A lysine stands on a helix of bacterial 7,8-dihydroneopterin aldolase, and our antibody Fv meets it with a carboxylate from each chain. The structures and binding effects we discuss are all computed, not measured, and may be mistaken.

Here is the target: MDSFDRIDIEDLHLRCVIGIHDWERKITQDVIVGVTLFADLRAAGASDDIADTVDYKTTTKAIIKMVESSSFQLVEALAEEVATLCLENSRVMRCRIAVQKPGALRFARTVGVTIERSRPA

And here is the starting Fv, numbered sequentially along each chain: VH: QVQLQQSGAELVKPGASVKLSCKASGYTITDHAMQWVKQRPGQGLEWIGEIYPRHRDTNYNQKFKGKATLTVDTSSSTAYMQLSSLTSEDSAVYYCANLNQLFHYWGQGTTLTVSS VL: DVVMTQTPLSLPVSLGDQASISCRSSQSLLRPSARSSFHWYLQKPGQSPKLLIYKVSKRYSGVPDRFSGSGSGTDFTLKISRVEAEDLGVYFCSQGSKTTDTFGGGTKLEIK

The two are predicted to dock like this:
Amino acid sequence: MDSFDRIDIEDLHLRCVIGIHDWERKITQDVIVGVTLFADLRAAGASDDIADTVDYKTTTKAIIKMVESSSFQLVEALAEEVATLCLENSRVMRCRIAVQKPGALRFARTVGVTIERSRPA
Amino acid sequence: QVQLQQSGAELVKPGASVKLSCKASGYTITDHAMQWVKQRPGQGLEWIGEIYPRHRDTNYNQKFKGKATLTVDTSSSTAYMQLSSLTSEDSAVYYCANLNQLFHYWGQGTTLTVSS
Amino acid sequence: DVVMTQTPLSLPVSLGDQASISCRSSQSLLRPSARSSFHWYLQKPGQSPKLLIYKVSKRYSGVPDRFSGSGSGTDFTLKISRVEAEDLGVYFCSQGSKTTDTFGGGTKLEIK
Repeated sequence: MDSFDRIDIEDLHLRCVIGIHDWERKITQDVIVGVTLFADLRAAGASDDIADTVDYKTTTKAIIKMVESSSFQLVEALAEEVATLCLENSRVMRCRIAVQKPGALRFARTVGVTIERSRPA
Repeated sequence: QVQLQQSGAELVKPGASVKLSCKASGYTITDHAMQWVKQRPGQGLEWIGEIYPRHRDTNYNQKFKGKATLTVDTSSSTAYMQLSSLTSEDSAVYYCANLNQLFHYWGQGTTLTVSS
Repeated sequence: DVVMTQTPLSLPVSLGDQASISCRSSQSLLRPSARSSFHWYLQKPGQSPKLLIYKVSKRYSGVPDRFSGSGSGTDFTLKISRVEAEDLGVYFCSQGSKTTDTFGGGTKLEIK
């Protein structure tokens, strides 16, 4: 059973149109996106060469651009799209995506989904 | 009522720098990304880059990295693009724009002429 | 970067003709947000570009129903069922599926 190293991109504070209600379709709301990228980091650690690293900066910029221009109804759909972006980098073997919608439920600090997706075997 | 008002035409010498401005009115500038687009005479559109005024993250077309620098002053609702080390290839009309399908506006363009 | 190739570069028409403009992307726009990033613009002489069709096929506010967009993957098409004088100008496709937006080279719609 393979155990991967990970890169954590925590608590991206973004805004987008999200939700199913008519009023939600016309305004932006806060979303918090967390990303964990699972990859083998040993080559980059040994070489100190950026050619061997997972380019998490480019992945993060793609996520920001996609999220802040998006208008998904469901947080699950937004999370799936983030996962697809992460796996476009062939060095990313698995990712964990958390999408939170703070203030969406009375009495809860936040509500959201967490998904994991892997590159096909 | 949304308007992107760009600064006036510029005539500059090769090697110099110039800073173009784009003042947003009719909306809160932090609500939408600001994009910049180049159009040389008789040619198509080139996307230069964008800035997110809320958190100031930027994305640049690789061709314009080192050439263009995007900034914003949220207190004056004004976005800026600085172009450095100017050459004749930089002579063009430059647009600022919101290129979101839910929020889509273009400035009137600023003509930059780089001439010896 | 995703390269957008438009054909034709120039499209001479008579008023009332049907017109068809093609745009091909160098990478497939299959992911939902990638497909939703594909737009068409019209730039009339002396004006800034204006959004015409967004998300491949949706007409922007005020755009007549003689304009239609279609396509998927790498191949996209803009059609004008009956060209009017106000439709003349240069049409551009665009995509924003990655961190860099790209435009097609343009198609000039002009009178024969």

That lysine is target K65, paired with heavy-chain E50 and light-chain D101. Each variant is compared with the working design, the best we have so far.

We begin with heavy-chain Y52E+T58D and light-chain D101R. Y52 rests against target E68, the T58 backbone hydrogen-bonds to target K61, and D101 has its salt bridge. The predicted outcome is a large loss of binding. No reliable pose emerges. Charge repulsion is a plausible cause, since we have put an acid beside E68 and an arginine beside K65.

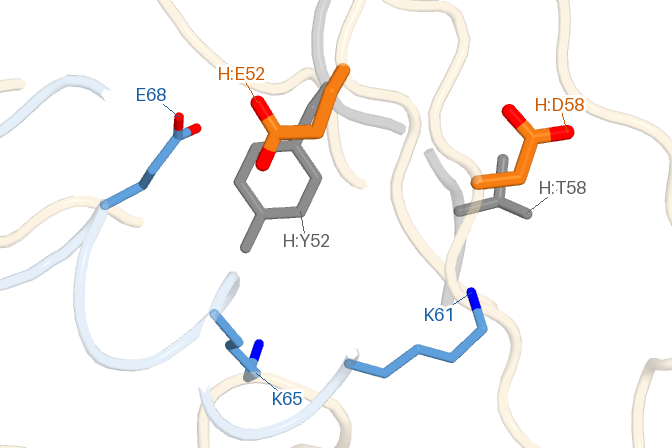
Heavy-chain Y52E+T58D laid onto the earlier pose near target K61, K65 and E68, with old side chains gray, new ones orange and target residues blue. Dashes in these pictures mark polar contacts in a single prediction; the text follows the consensus of the predictions, so the two can differ.

Next comes heavy-chain Y52P+R54I+N59G. Y52 lies against target E68; R54 salt-bridges to E68, hydrogen-bonds to the target's H13 backbone and packs against its L14 and R15; N59 grazes target K61 and K65. Carrying these, the Fv is predicted to be a far weaker binder. Again the pose is uncertain. Proline and glycine may reshape CDR-H2, though we cannot separate the mutations.

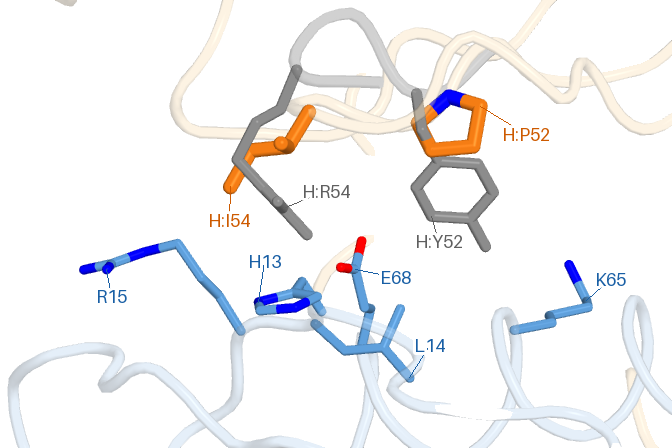
Heavy-chain R54I+Y52P laid onto the earlier pose near target H13, L14, R15, K65 and E68.

Now take light-chain R31S+D101H. R31 forms salt bridges with target E81 and E88 and lies along target T84 and L85, while D101 pairs with target K65. The expected effect is that binding gets weaker. S31 only brushes E81, and H101 has no lasting contact. Heavy-chain N59 gains a hydrogen bond to target K61, apparently too little to replace the lost charge pairs.

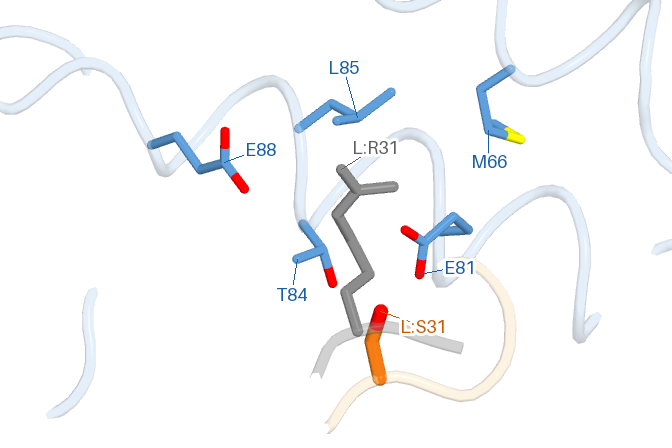
Light-chain R31S with target M66, E81, T84, L85 and E88.

Heavy-chain H32Y changes a CDR-H1 residue with no stable hold on the target. With it, predicted binding comes out stronger. The tyrosine has no stable contact either, so the contacts do not explain the gain. We carry Y32 forward.

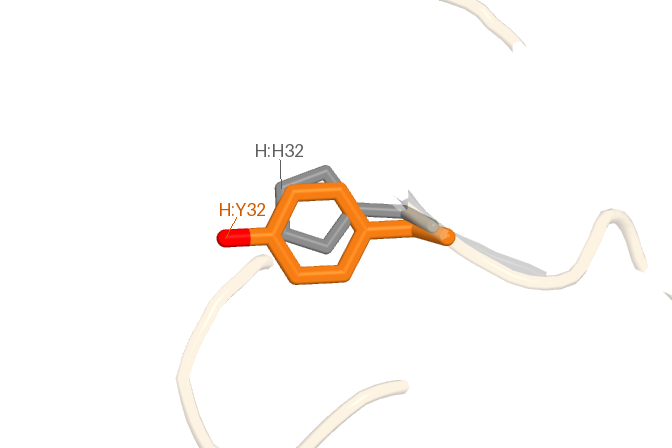
Heavy-chain H32Y, with no target residue close enough to draw.

Light-chain S36L+S97G replaces two serines, neither in regular contact with the target. As far as predicted binding goes, the pair is detrimental. L36 stays clear and G97 grazes target K65. Light-chain K98 takes over from T99 against target A62, and heavy-chain L102 meets target S71. These shifts offer no clear reason for the loss.

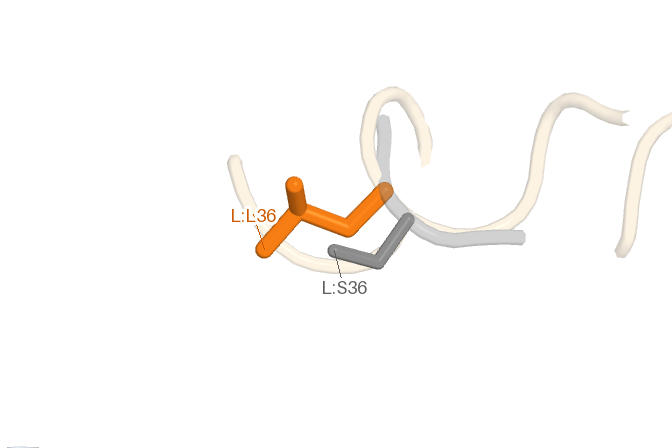
Light-chain S36L, with no target residue within drawing range.

Consider heavy-chain Y52F+L99R+N100A. Y52 sits against target E68, L99 has no consistent contact, and N100 skims target E68 and S69. Predicted affinity is improved, and this becomes the working design.

F52 now packs against target I64 and K65 as well as E68. R99 stays off the target, while A100 settles on target S69. Heavy-chain Q101 makes a backbone-to-backbone hydrogen bond with S69 and rests on target S70, and heavy-chain N59 bonds to target K61, although heavy-chain L102 leaves target V17. Perhaps a ring without its hydroxyl suits the helix's nonpolar atoms, and alanine lets CDR-H3 come closer. The credit belongs to the set.

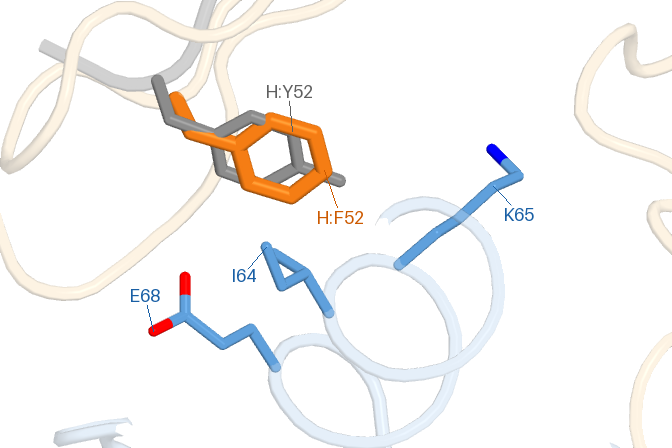
Heavy-chain Y52F with target I64, K65 and E68.

We turn to heavy-chain Y32F with light-chain G96K. Y32 by now leans on target T28, and G96 just reaches target K65. The computed outcome is a large loss of binding. There is no dependable pose. A new lysine may crowd and repel K65, but the missing hydroxyl could also matter.

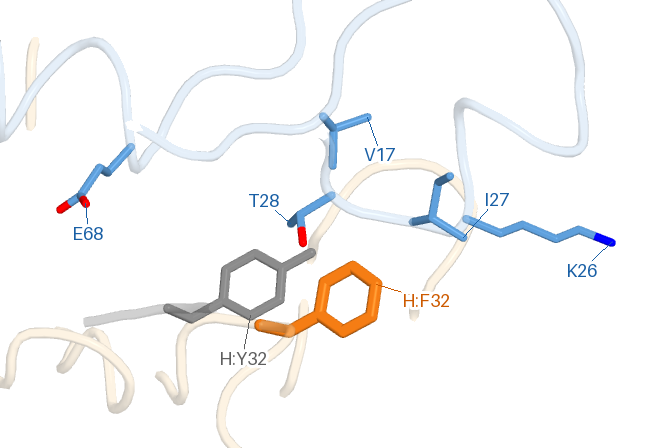
Heavy-chain Y32F with target V17, K26, I27, T28 and E68.

Then we have heavy-chain Q101A+L102Y with light-chain T99P. Q101 hydrogen-bonds to target S69 and S71 and rests on S70, L102 packs against S71, and T99 brushes target K65. This Fv is expected to be a weaker binder than the working design. Y102 touches target V17 and S71 and bonds to the target's E68 backbone, and P99 meets target A62. But A101 loses its hold, and heavy-chain A100 leaves S69. The new contacts seem not to repay the glutamine's hydrogen bonds.

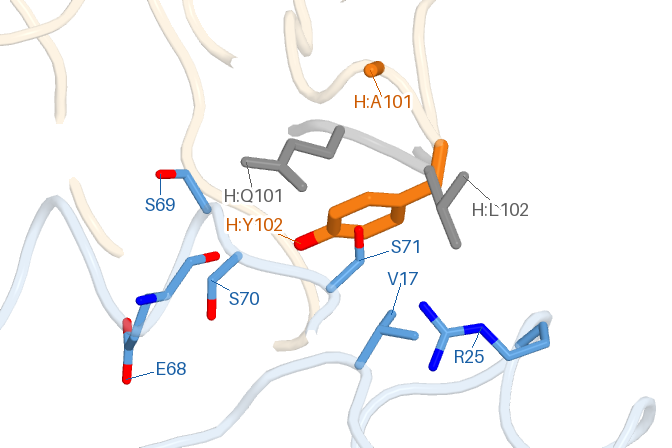
Heavy-chain L102Y+Q101A with target V17, R25, E68, S69, S70 and S71.

In heavy-chain D31S+N59E, the aspartate lightly touches target R15 and T28, and the asparagine bonds to target K61. The predicted effect is that binding gets much weaker. We get no trustworthy pose to explain it. Glutamate near a lysine sounds attractive, but it might crowd the antibody's own acids, and we also remove an acid near R15.

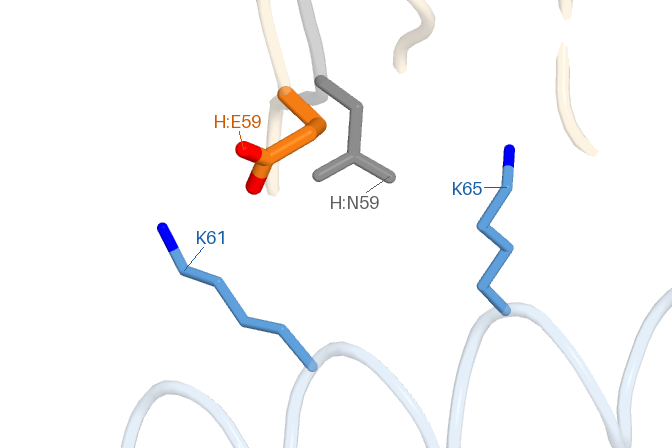
Heavy-chain N59E with target K61 and K65.

Our next variant joins heavy-chain Y32E+R54L to light-chain G96A. Y32 lies on target T28, R54 spans target H13, L14, R15 and E68, and G96 skims target K65. Modelled binding comes out weaker. E32 loses contact, L54 keeps only R15, and A96 still skims K65. Heavy-chain Q101 trades its bonds to the target's S69 and S71 backbone for packing, and heavy-chain R99 nears the like charge of K65. A displaced CDR-H3 may be the cost.

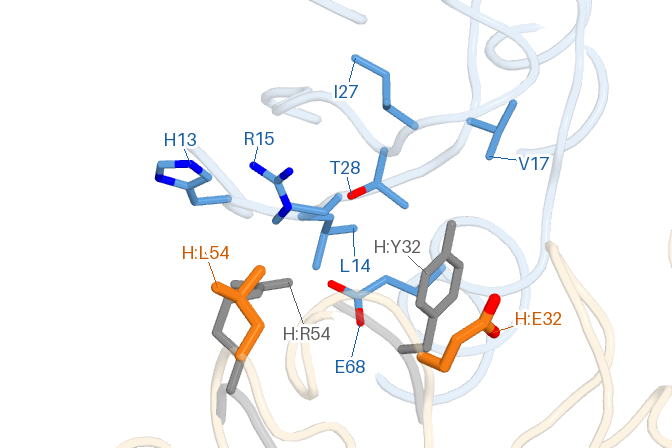
Heavy-chain R54L+Y32E with target H13, L14, R15, V17, I27, T28 and E68.

Light-chain T100S trims a residue with no persistent target contact. For predicted binding, it is neutral. The serine grazes target K65, and heavy-chain N59 lets go of target K61, suggesting that this bond is dispensable. We keep the threonine.

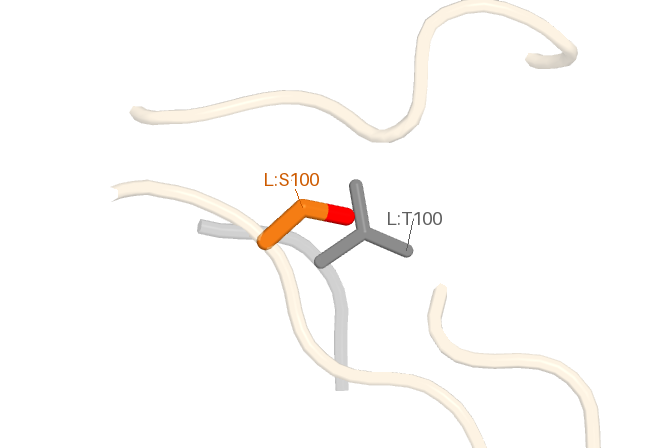
Light-chain T100S, with no target residue near enough to show.

Now look at light-chain S33R+G96I+T99R. S33 nestles against target E81, hydrogen-bonding through backbone and side chain, while G96 and T99 brush target K65. Expected affinity is sharply reduced. No convincing pose is found. All three side chains grow, so crowding is plausible, and R99 may also repel K65.

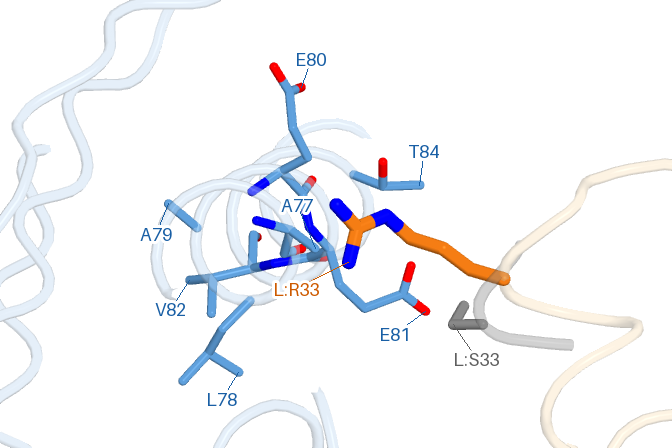
Light-chain S33R laid onto the earlier pose near target E80, E81, V82 and T84.

Light-chain S97G, on its own, removes a side chain that has no firm contact. The predicted outcome is no real change in binding. G97 grazes target K65, light-chain K98 packs against target E88, and heavy-chain N59 releases target K61. These small shifts may cancel, and the working design stands.

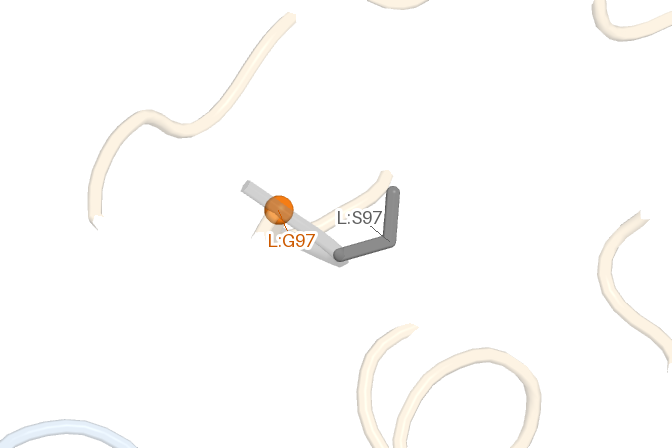
Light-chain S97G, with no target residue in drawing range.

Take heavy-chain T58Y with light-chain T99H. T58 bonds to target K61 through its backbone, and T99 lightly touches target K65. The Fv is modelled as a far weaker binder. Y58 keeps the backbone bond, H99 has no stable contact, heavy-chain N59 loses K61, and heavy-chain Q101 adds packing on target S69. Such modest changes do not explain so large a drop, though the added bulk may fit poorly.

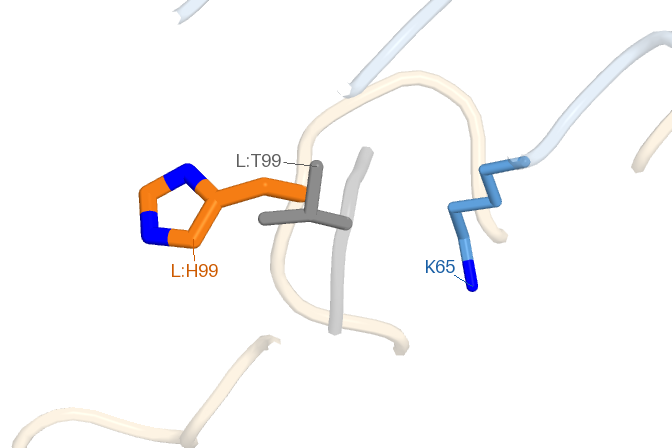
Light-chain T99H with target K65.

Heavy-chain R54A removes the arginine that bonds to the target's H13 backbone, lies on its L14 and R15, and pairs with its E68. Binding is expected to get neither stronger nor weaker. A54 has no lasting contact, heavy-chain N59 leaves target K61, and heavy-chain Q101 packs against target S69. Perhaps desolvating the arginine and sitting beside R15 offset its gains. So the earlier losses involving this position probably need more than a missing arginine to explain them. We retain R54.

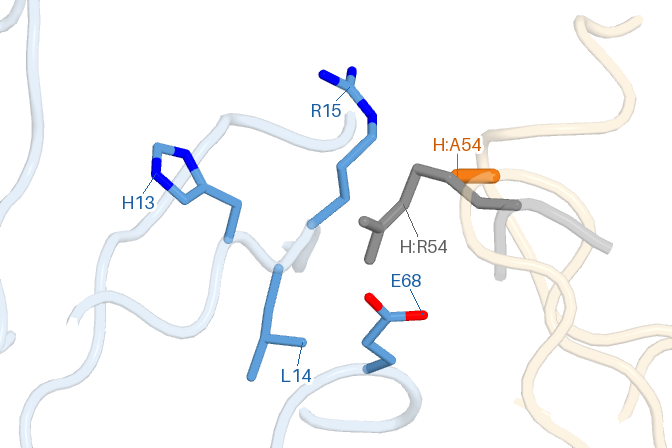
Heavy-chain R54A with target H13, L14, R15 and E68.

We revisit light-chain S36L+S97G on the current working design, where both serines still lack steady contacts. Predicted binding comes out stronger, and we adopt both. L36 remains off the target, G97 grazes target K65, and light-chain K98 packs against target A62 and E88. Since S97G alone is neutral, the leucine seems to contribute, perhaps by positioning the loops. The pair's opposite result before heavy-chain Y52F+L99R+N100A suggests that context matters.

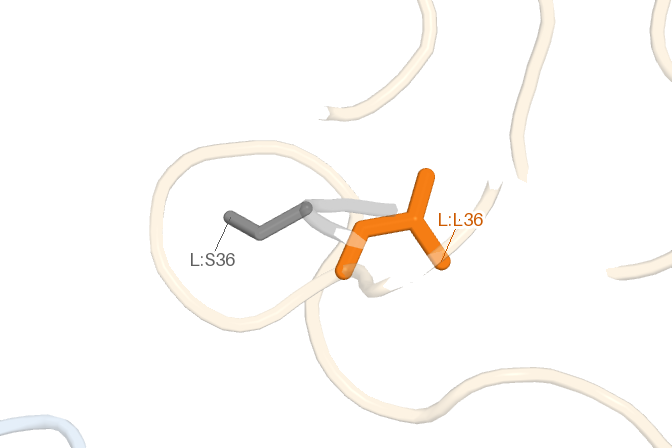
Light-chain S36L, with no target residue close enough to draw.

Heavy-chain F52I replaces the ring lying across target I64, K65 and E68. For predicted binding, it is strongly detrimental. Isoleucine keeps only E68. Heavy-chain E50 loses its salt bridge to K65, H55 its bond to E68, and N59 its bond to target K61. The flat ring apparently seats CDR-H2 in a way that a branched side chain cannot.

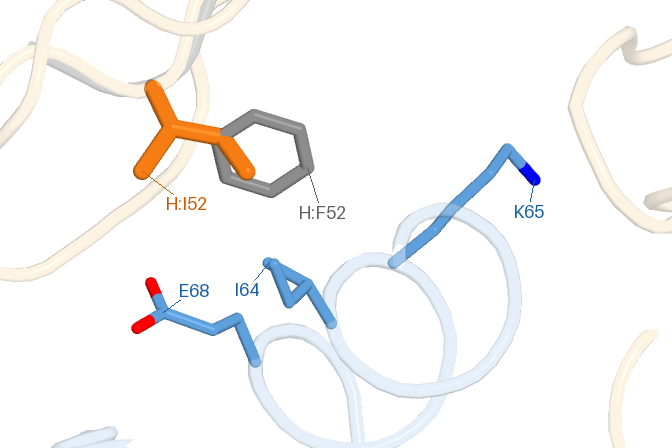
Heavy-chain F52I with target I64, K65 and E68.

Our best design therefore carries heavy-chain H32Y+Y52F+L99R+N100A and light-chain S36L+S97G, and is predicted to bind far better than the start, with a confidently modelled interface.

Here is its sequence: VH: QVQLQQSGAELVKPGASVKLSCKASGYTITDYAMQWVKQRPGQGLEWIGEIFPRHRDTNYNQKFKGKATLTVDTSSSTAYMQLSSLTSEDSAVYYCANRAQLFHYWGQGTTLTVSS VL: DVVMTQTPLSLPVSLGDQASISCRSSQSLLRPSARLSFHWYLQKPGQSPKLLIYKVSKRYSGVPDRFSGSGSGTDFTLKISRVEAEDLGVYFCSQGGKTTDTFGGGTKLEIK

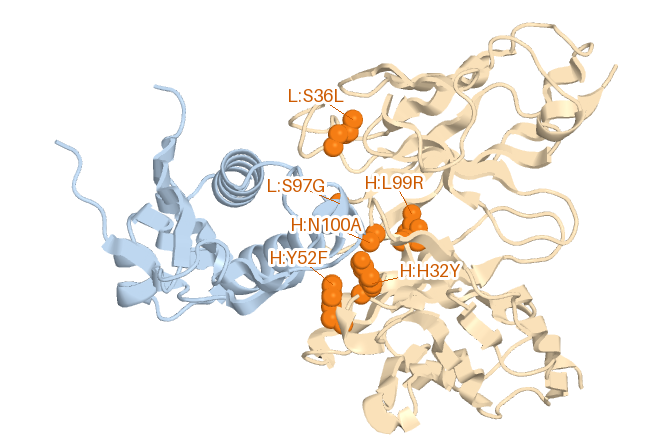
The final complex, target pale blue and binder pale orange, with side chains that differ from the start as orange spheres.

So what does this target want? The predictions favor an aromatic ring at heavy-chain 52, phenylalanine in our best design, across target I64, K65 and E68. Around it they favor acids facing the lysines: heavy-chain E50 and light-chain D101 at target K65, and heavy-chain D57 at target K61. They favor small heavy-chain A100 beside hydrogen-bonding Q101 along target S69 to S71, and tyrosine at heavy-chain 32 near target T28. Toward target E81, T84 and E88, the favored design keeps basic light-chain R31 and K98, with L36 and G97 helping indirectly. Heavy-chain R54 looks optional despite its contacts.

The predictions argue against losing the ring at heavy-chain 52. More tentatively, because those mutations come in groups, they argue against stripping heavy-chain Q101, enlarging heavy-chain T58, or putting bulk or positive charge at light-chain 96, 99 and 101, close to target K65.